The target was the addiction module toxin RelE from Bacteroidota.

Target sequence: MKVFSTPEFKHEFEKLIKNNSYKYLSKEIISKYFGQSVEEVSDGVKLNGNALNAFIKKRIGGSGGSRLYLLIIQTADSVYFTFIHPKTGSAGYENITSDKKAQLLEDVYDCISKNNLYELSPCEEKKKIIFSEVKTVTV

Starting nanobody, numbered sequentially along the chain: EVQLVESGGGLVQTGDSLRLSCAASGSTSGSFLWAWFRQAPGKQRELVARVTRRGTAGYADFAKVRFTISRDTAKQTVYLQMSSLRPEDTAVYYCAVMGVDDDYWGQGTQVTVSS

Predicted starting complex, target first:
């Protein structure tokens, strides 16, 4: 399974982990999403009904943690991280709005079509996530 | 709720062009993605092309050169222009409209490409 992210996810994630309280999120994501199949990571709350490609809200970091929003495309054996936010605290909330959900869904498909993505990989020590720009194939 | 009706399928010869149409009825205000899928006998349904509300198109590798997706928002219609058709393009072609909460599917139109 390949793991990608949108630029919005990268920005929000990097902002979040500047706070020491959230630095554990890198290890949580590495342990759960790298070396796994799409079937193994398909749990969570599906936000888009019976849609062919599942848009899923995930819990990260236990009871006081964060929400991760991803799109699963099984035919491509790929997951696309779209957004992350804290669940609690002054910046925290439980759910994104319907408008935000629509924006994230539209943006992830735009990003896929334009190859405006990062491929995610663990660093060698499995403590940090590396964001690598997806190379555009020039014809 | 959105209802979709495909049209423009038929029997054509290798090398021919064909334009599929998909008319939407009902409100599409909550929709963000329009797509064409196809399913050949004994195969899984596969994406052919998609276009977002912003007009960004994406294609399966087999379709990148030969097929074009477009929308006419005034008519609530999405098109698939297919050119240089080959026997392996023979399938039922489905229109889909993806909304925030669910996808909507047409019943399909048959495209048959003979040698």
């Amino acid at each position: 399974m390949k793991v990608f992210s949108t630029p919005e996810f990268k920005h929000e994630f990097e902002k979040l982990i500047k706070n020491n309280s959230y630095k554990y999120l890198s290890k949580e994501i590495i342990s759960k999403y790298f070396g796994q199949s799409v079937e193994e990571v398909s749990d969570g709350v599906k936000l888009n009904g019976n849609a062919l490609n599942a848009f899923i809200k995930k819990r990260i970091g236990g009871s006081g943690g964060s929400r991760l929003y991803l799109l699963i495309i099984q035919t491509a054996d790929s997951v696309y991280f779209t957004f992350i936010h804290p669940k609690t605290g002054s910046a925290g909330y439980e759910n994104i709005t319907s408008d935000k959900k629509a924006q994230l869904l539209e943006d992830v498909y735009d990003c896929i079509s334009k190859n405006n993505l990062y491929e995610l990989s663990p660093c060698e020590e499995k403590k940090k996530i590396i964001f690598s720009e997806v190379k555009t194939v020039t014809v | 709720e959105v209802q979709l009706v495909e049209s423009g399928g038929g029997l054509v010869q290798t090398g021919d062009s064909l334009r599929l149409s998909c008319a939407a009825s009902g409100s599409t205000s909550g929709s963000f993605l329009w797509a064409w899928f196809r399913q050949a006998p004994g195969k899984q349904r596969e994406l052919v092309a998609r276009v977002t509300r912003r007009g960004t198109a994406g294609y399966a590798d087999f379709a990148k050169v030969r097929f074009t997706i477009s929308r006419d928002t005034a008519k609530q219609t999405v098109y698939l222009q297919m050119s240089s058709l080959r026997p392996e393009d023979t399938a039922v072609y489905y229109c889909a409209v993806m909304g925030v909460d669910d996808d909507y599917w047409g019943q399909g139109t048959q495209v048959t490409v003979s040698s």

All structures and binding effects here were predicted from computer models of the interface, and none was measured.

The first step was A57P, in the binder's CDR2, where Ala57 only grazed the target's Ser113. With this mutation, engagement of the target was predicted to be preserved, and the starting design remained the running best. Pro57 made a backbone hydrogen bond to Ser113, which brought no net gain. The position seemed able to accept a rigid ring.

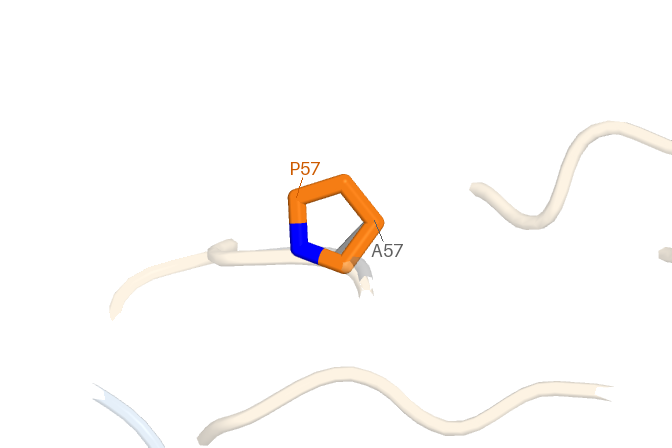
Close-up of A57P, with the old side chain in gray and the new one in orange; target residues, blue in these views, are too distant to be drawn here. These views use one predicted model apiece and draw its polar contacts as dashes; the text counts only contacts that most of the models share.

Next came D103E in CDR3. Asp103 lay against Ala51 in a target loop and hydrogen-bonded to the backbone of Leu52. With D103E in place, the target was predicted to be engaged less well than by the running best, and the mutation was dropped. Glu103 reached the target's Asn50 and Ala51 and bonded to the backbones of Ala51 and Leu52, but the binder's Asp102 lost its bond to the Asn50 backbone. The longer side chain may have gained its contacts by unsettling the neighboring stretch of CDR3.

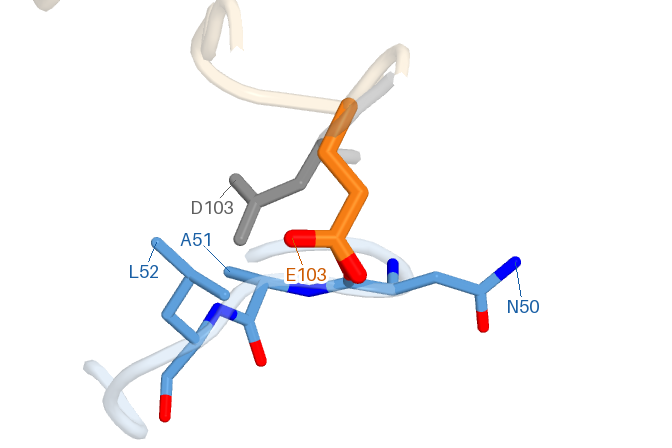
Close-up of D103E with target residues Asn50, Ala51 and Leu52.

F32Y changed a CDR1 residue whose ring rested on Leu105, Glu106 and Tyr109 of a target helix. The variant was expected to bind more tightly than the running best, and it took over that role. Tyr32 kept the same partners, and the binder's Thr52 gained a contact with the target's Glu106. Tyrosine retains the aromatic ring and adds a hydroxyl, which may suit a partly polar surface. No new hydrogen bond appeared for it, however, so the contacts explained the gain only in part.

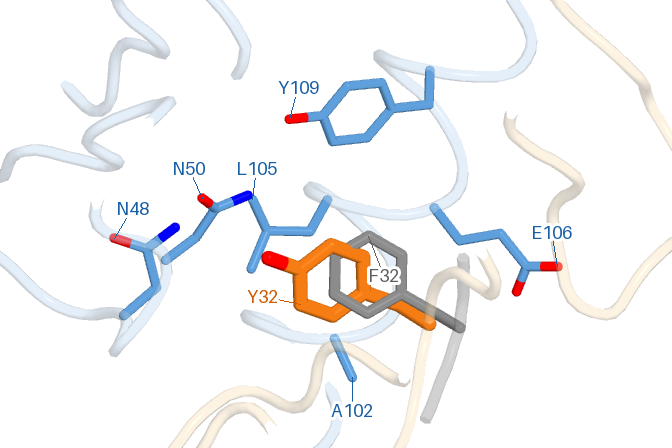
Close-up of F32Y with nearby target residues, including Leu105, Glu106 and Tyr109.

T52R was tried on the new Tyr32 background. Thr52, in CDR2, sat against the target's Glu106, Tyr109 and Asp110 and hydrogen-bonded to Asp110. The model indicated a much weaker interface, and the mutation was discarded. No reliable bound arrangement emerged, so there were no new contacts to read. Although arginine complements nearby acids in charge, it was probably too long for the space that threonine filled.

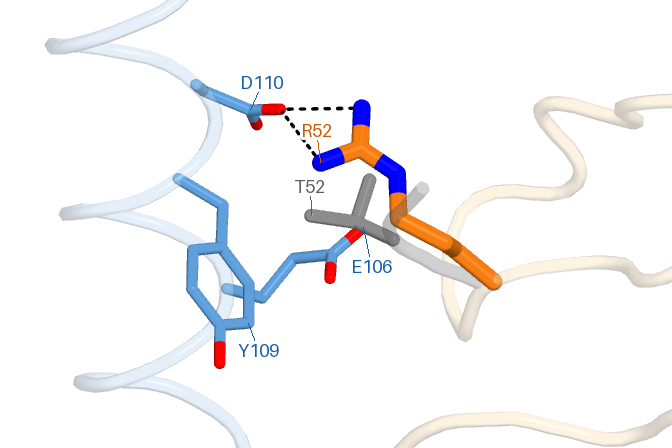
Close-up of T52R with target residues Glu106, Tyr109 and Asp110.

T52Y placed an aromatic ring at the same site, again replacing the threonine that bonded to the target's Asp110. Under this mutation, predicted binding was far worse, and Thr52 stayed. Once more the complex could not be modelled with confidence. Tyrosine also carries a hydroxyl, but much farther from the backbone. The results for two chemically different large residues suggested that size was the constraint.

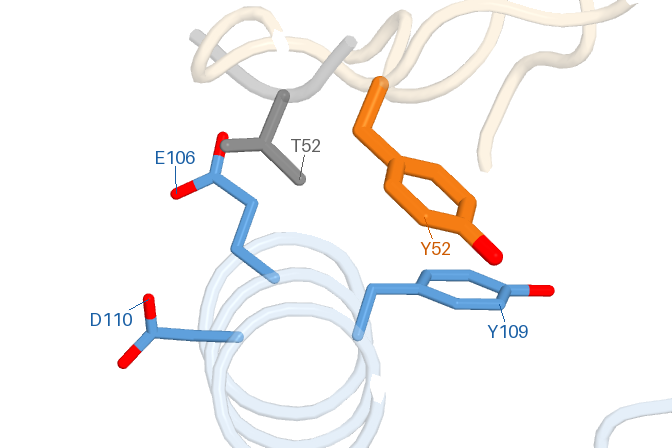
Close-up of T52Y with target residues Glu106, Tyr109 and Asp110.

A57G removed the methyl group of Ala57, whose backbone hydrogen-bonded to the target's Ser113 in the running best. When it was introduced, computed binding declined, and it was not kept. Gly57 retained that bond, while the binder's Val100 and Asp103 gained bonds to the backbones of the target's Gly49 and Ala51, respectively. The contacts therefore did not explain the decline. Since proline had been tolerated here, the extra flexibility of glycine was a plausible cost.

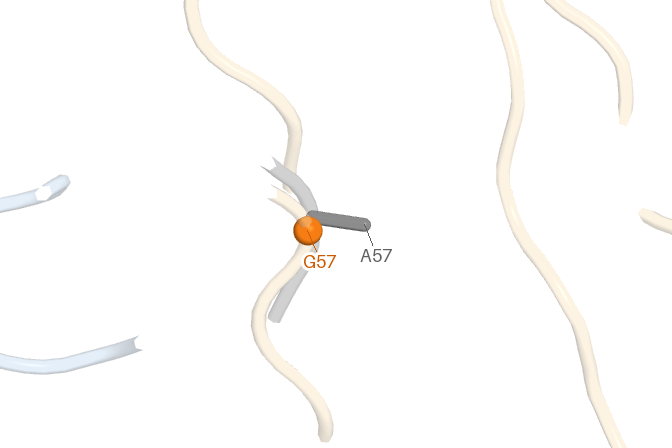
Close-up of A57G, with no target residue near enough to be drawn.

D103I exchanged an acid for a hydrophobic side chain in CDR3. In the current model, Asp103 made only a glancing contact with the target's Ala51. Engagement was predicted to stay about the same if the binder took on this mutation, so the running best was unchanged. Ile103 leaned against the target's Leu52, a natural hydrophobic partner. The charge at this position thus appeared dispensable, and the earlier decline with glutamate may have reflected its reach.

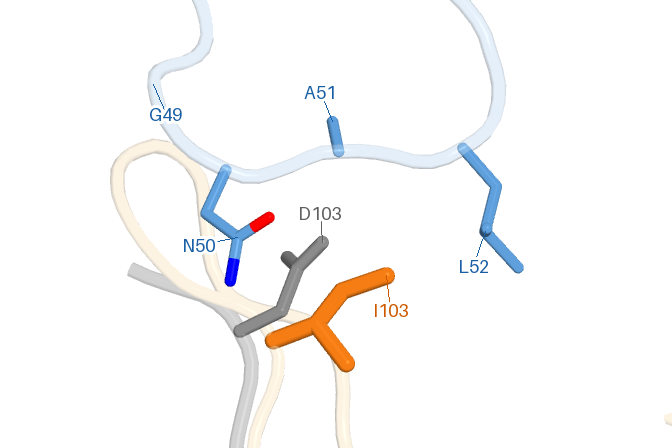
Close-up of D103I with target residues Gly49, Asn50, Ala51 and Leu52.

L33Y altered the CDR1 leucine that lay against the target's Tyr109. With it in place, the modelled binder engaged the target far less well than the running best did, and the mutation was set aside. Tyr33 still touched Tyr109, so the list of partners did not account for the loss. A larger, flatter side chain may have fitted poorly between that ring and the rest of the binder.

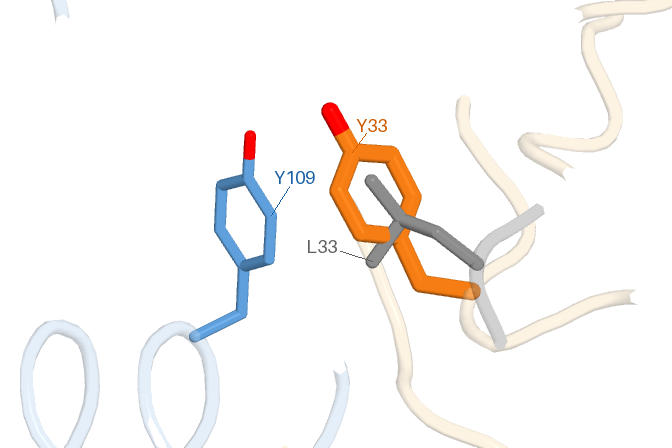
Close-up of L33Y with target residue Tyr109.

R50G removed a CDR2 side chain that rested on the target's Tyr109 and hydrogen-bonded to Ser113. This variant was expected to bind much less tightly than the running best and was not carried forward. Gly50 had no lasting contact with the target. The binder's framework residue Trp105 gained a contact with the target's Leu52, evidently too little to compensate. Arginine probably served twice here, covering the aromatic ring and supplying a polar tip for the serine.

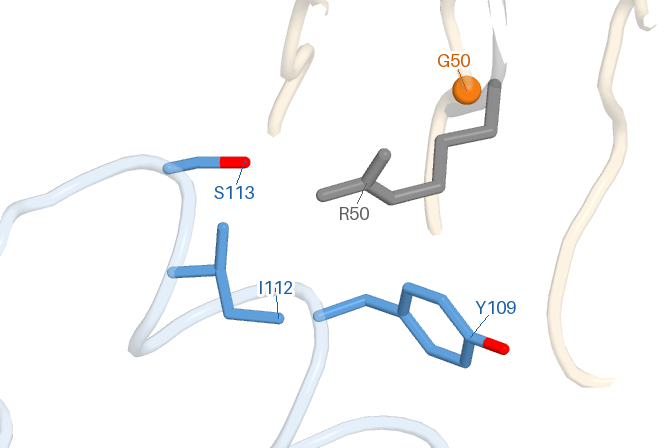
Close-up of R50G with target residues Tyr109, Ile112 and Ser113.

V100F enlarged a CDR3 residue that nestled against Lys101 and Ala102 of the target helix. According to the model, it greatly weakened the interface, and Val100 was retained. Phe100 touched Ala102 but no longer Lys101. The binder's Thr52 also lost its contact with the target's Glu106, while Trp105 picked up the target's Leu52. A change as distant as CDR2 suggested that the ring had shifted the binder along the helix.

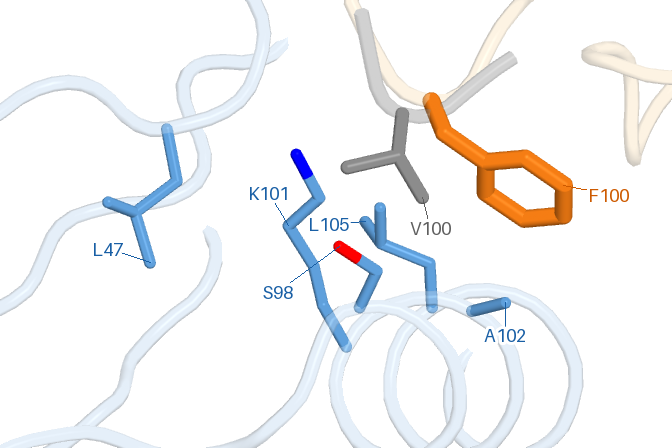
Close-up of V100F with nearby target residues, including Lys101, Ala102 and Leu105.

L33N put a polar amide of similar size in place of the leucine facing the target's Tyr109. Under this mutation, computed binding was far worse, and it too was dropped. Asn33 still met Tyr109, but CDR2 loosened: Thr52 lost its contact with the target's Glu106, Arg53 its backbone bond to Glu106, and Thr56 its packing against Asp110. New contacts of Arg53 with Glu106, and of the binder's Trp105 with the target's Leu52, did not make up for this. Leucine's hydrophobic shape probably helped to seat the neighboring loop.

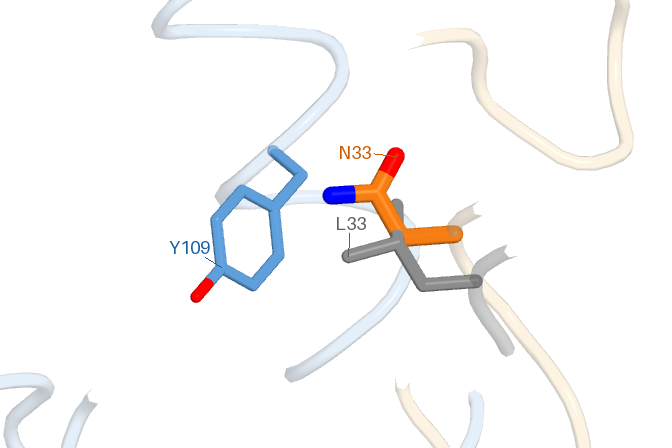
Close-up of L33N with target residue Tyr109.

R54Y replaced a CDR2 arginine that formed salt bridges with the target's Asp107 and Asp110, lay against Glu106 and bonded to it through the backbone. When the mutation entered the running best, predicted binding fell sharply, so Arg54 stayed. Tyr54 kept only the packing against Glu106. The binder's Thr52 also lost its contacts with Tyr109 and Asp110, including its hydrogen bond. A neutral ring cannot pair with this acidic patch as arginine does, and losing that anchor likely displaced the adjacent threonine.

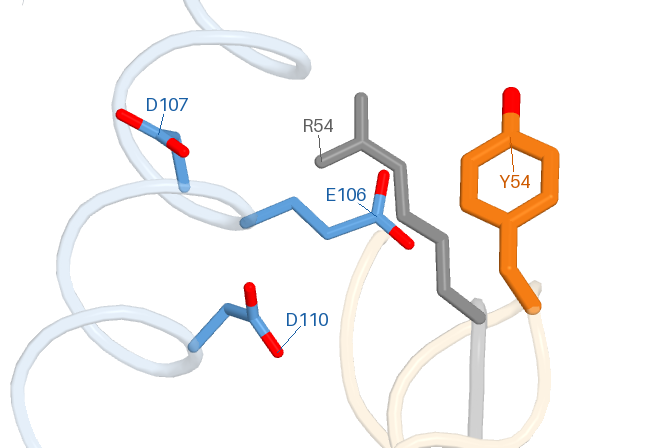
Close-up of R54Y with target residues Glu106, Asp107 and Asp110.

G58T added a side chain in CDR2 where Gly58 just brushed the target's Ser113. With this mutation, engagement was predicted to be severely impaired, and the running best stood. Thr58 formed a hydrogen bond to Ser113, and the binder's Trp105 gained its contact with the target's Leu52, so the contacts gave no reason for the loss. The site may need glycine's small size or backbone freedom.

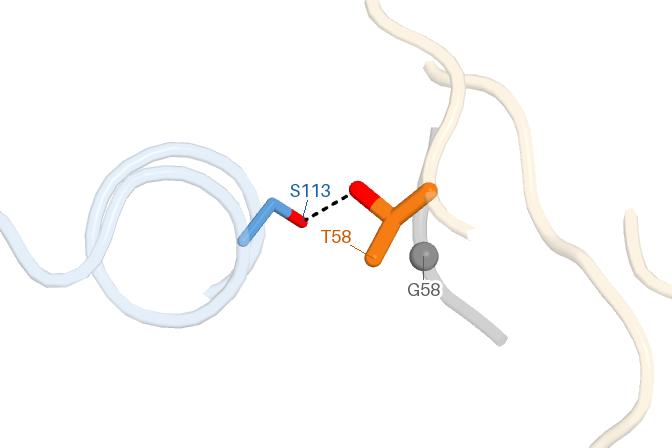
Close-up of G58T with target residue Ser113.

L33W brought the largest aromatic side chain to the leucine's position opposite the target's Tyr109. With it in place, modelled engagement was far poorer than for the running best, and Leu33 was kept. The model found no dependable placement of the binder. Taken with tyrosine and asparagine, this pointed to a site that needs both moderate size and hydrophobic character.

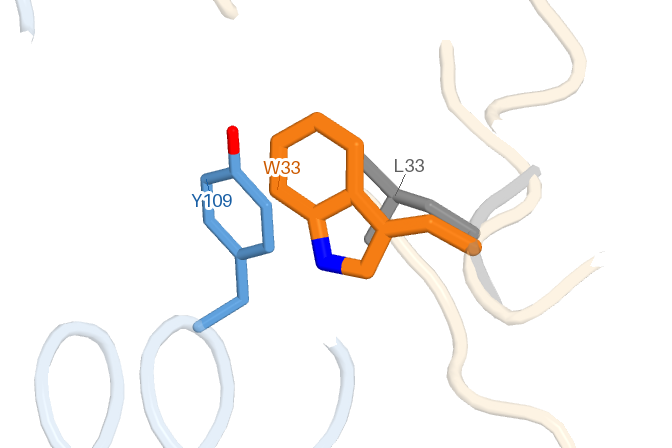
Close-up of L33W with target residue Tyr109.

D102G removed an acidic side chain from CDR3. Asp102 had bonded to the backbone of the target's Asn50 in the starting design, but had no persistent partner in the running best. The variant was expected to bind more tightly, and it became the new running best. Gly102 formed a backbone-to-backbone hydrogen bond with the target's Asn48. Shedding an unpaired charge and freeing the backbone probably let CDR3 settle closer to the target loop.

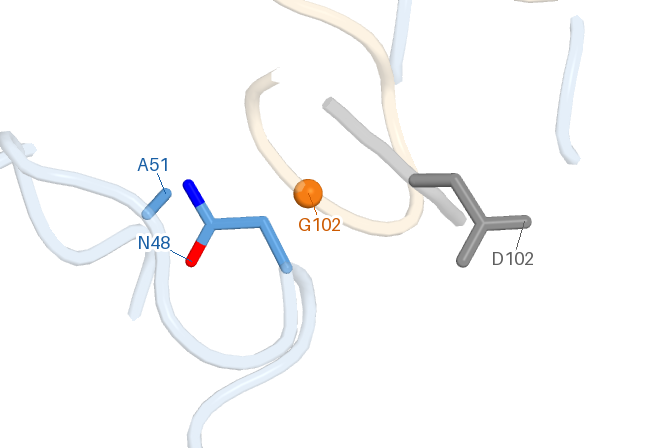
Close-up of D102G with target residues Asn48 and Ala51.

The best design overall carried F32Y/D102G. It was predicted to bind far better than the starting nanobody, and its interface was modelled with confidence.

Final sequence: EVQLVESGGGLVQTGDSLRLSCAASGSTSGSYLWAWFRQAPGKQRELVARVTRRGTAGYADFAKVRFTISRDTAKQTVYLQMSSLRPEDTAVYYCAVMGVDGDYWGQGTQVTVSS

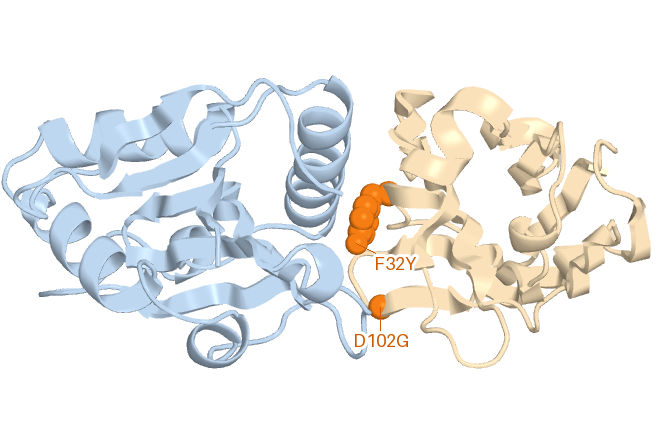
The whole final complex, with the target in pale blue, the binder in pale orange and the side chains that differ from the start as orange spheres.

The predictions favored a binder that gripped the target helix from Lys101 to Lys114 and also reached the loop from Asn48 to Leu52. On the helix, the acidic Glu106, Asp107 and Asp110 called for positive charge from the binder's Arg54, joined in the final model by Arg53, and for a small hydrogen-bonding residue like Thr52. The binder's Thr56 also bonded to Asp110, though it was never varied. Around the target's Tyr109, the preferred binder residues were an aromatic Tyr32, an aliphatic Leu33 and a long Arg50 that also reached Ser113. Compact Val100 suited the target's Lys101 and Ala102.

At the target loop, the models favored glycine at binder position 102 for backbone pairing, accepted aspartate or isoleucine at 103, and placed the framework's Phe37 and Trp105 against the target's Leu52. They disfavored added bulk at binder positions 33, 52, 58 and 100, asparagine at 33, glycine at 57, glutamate at 103, and loss of Arg50 or Arg54. An extra contact alone was a poor guide, since several variants gained one and were still predicted to bind worse.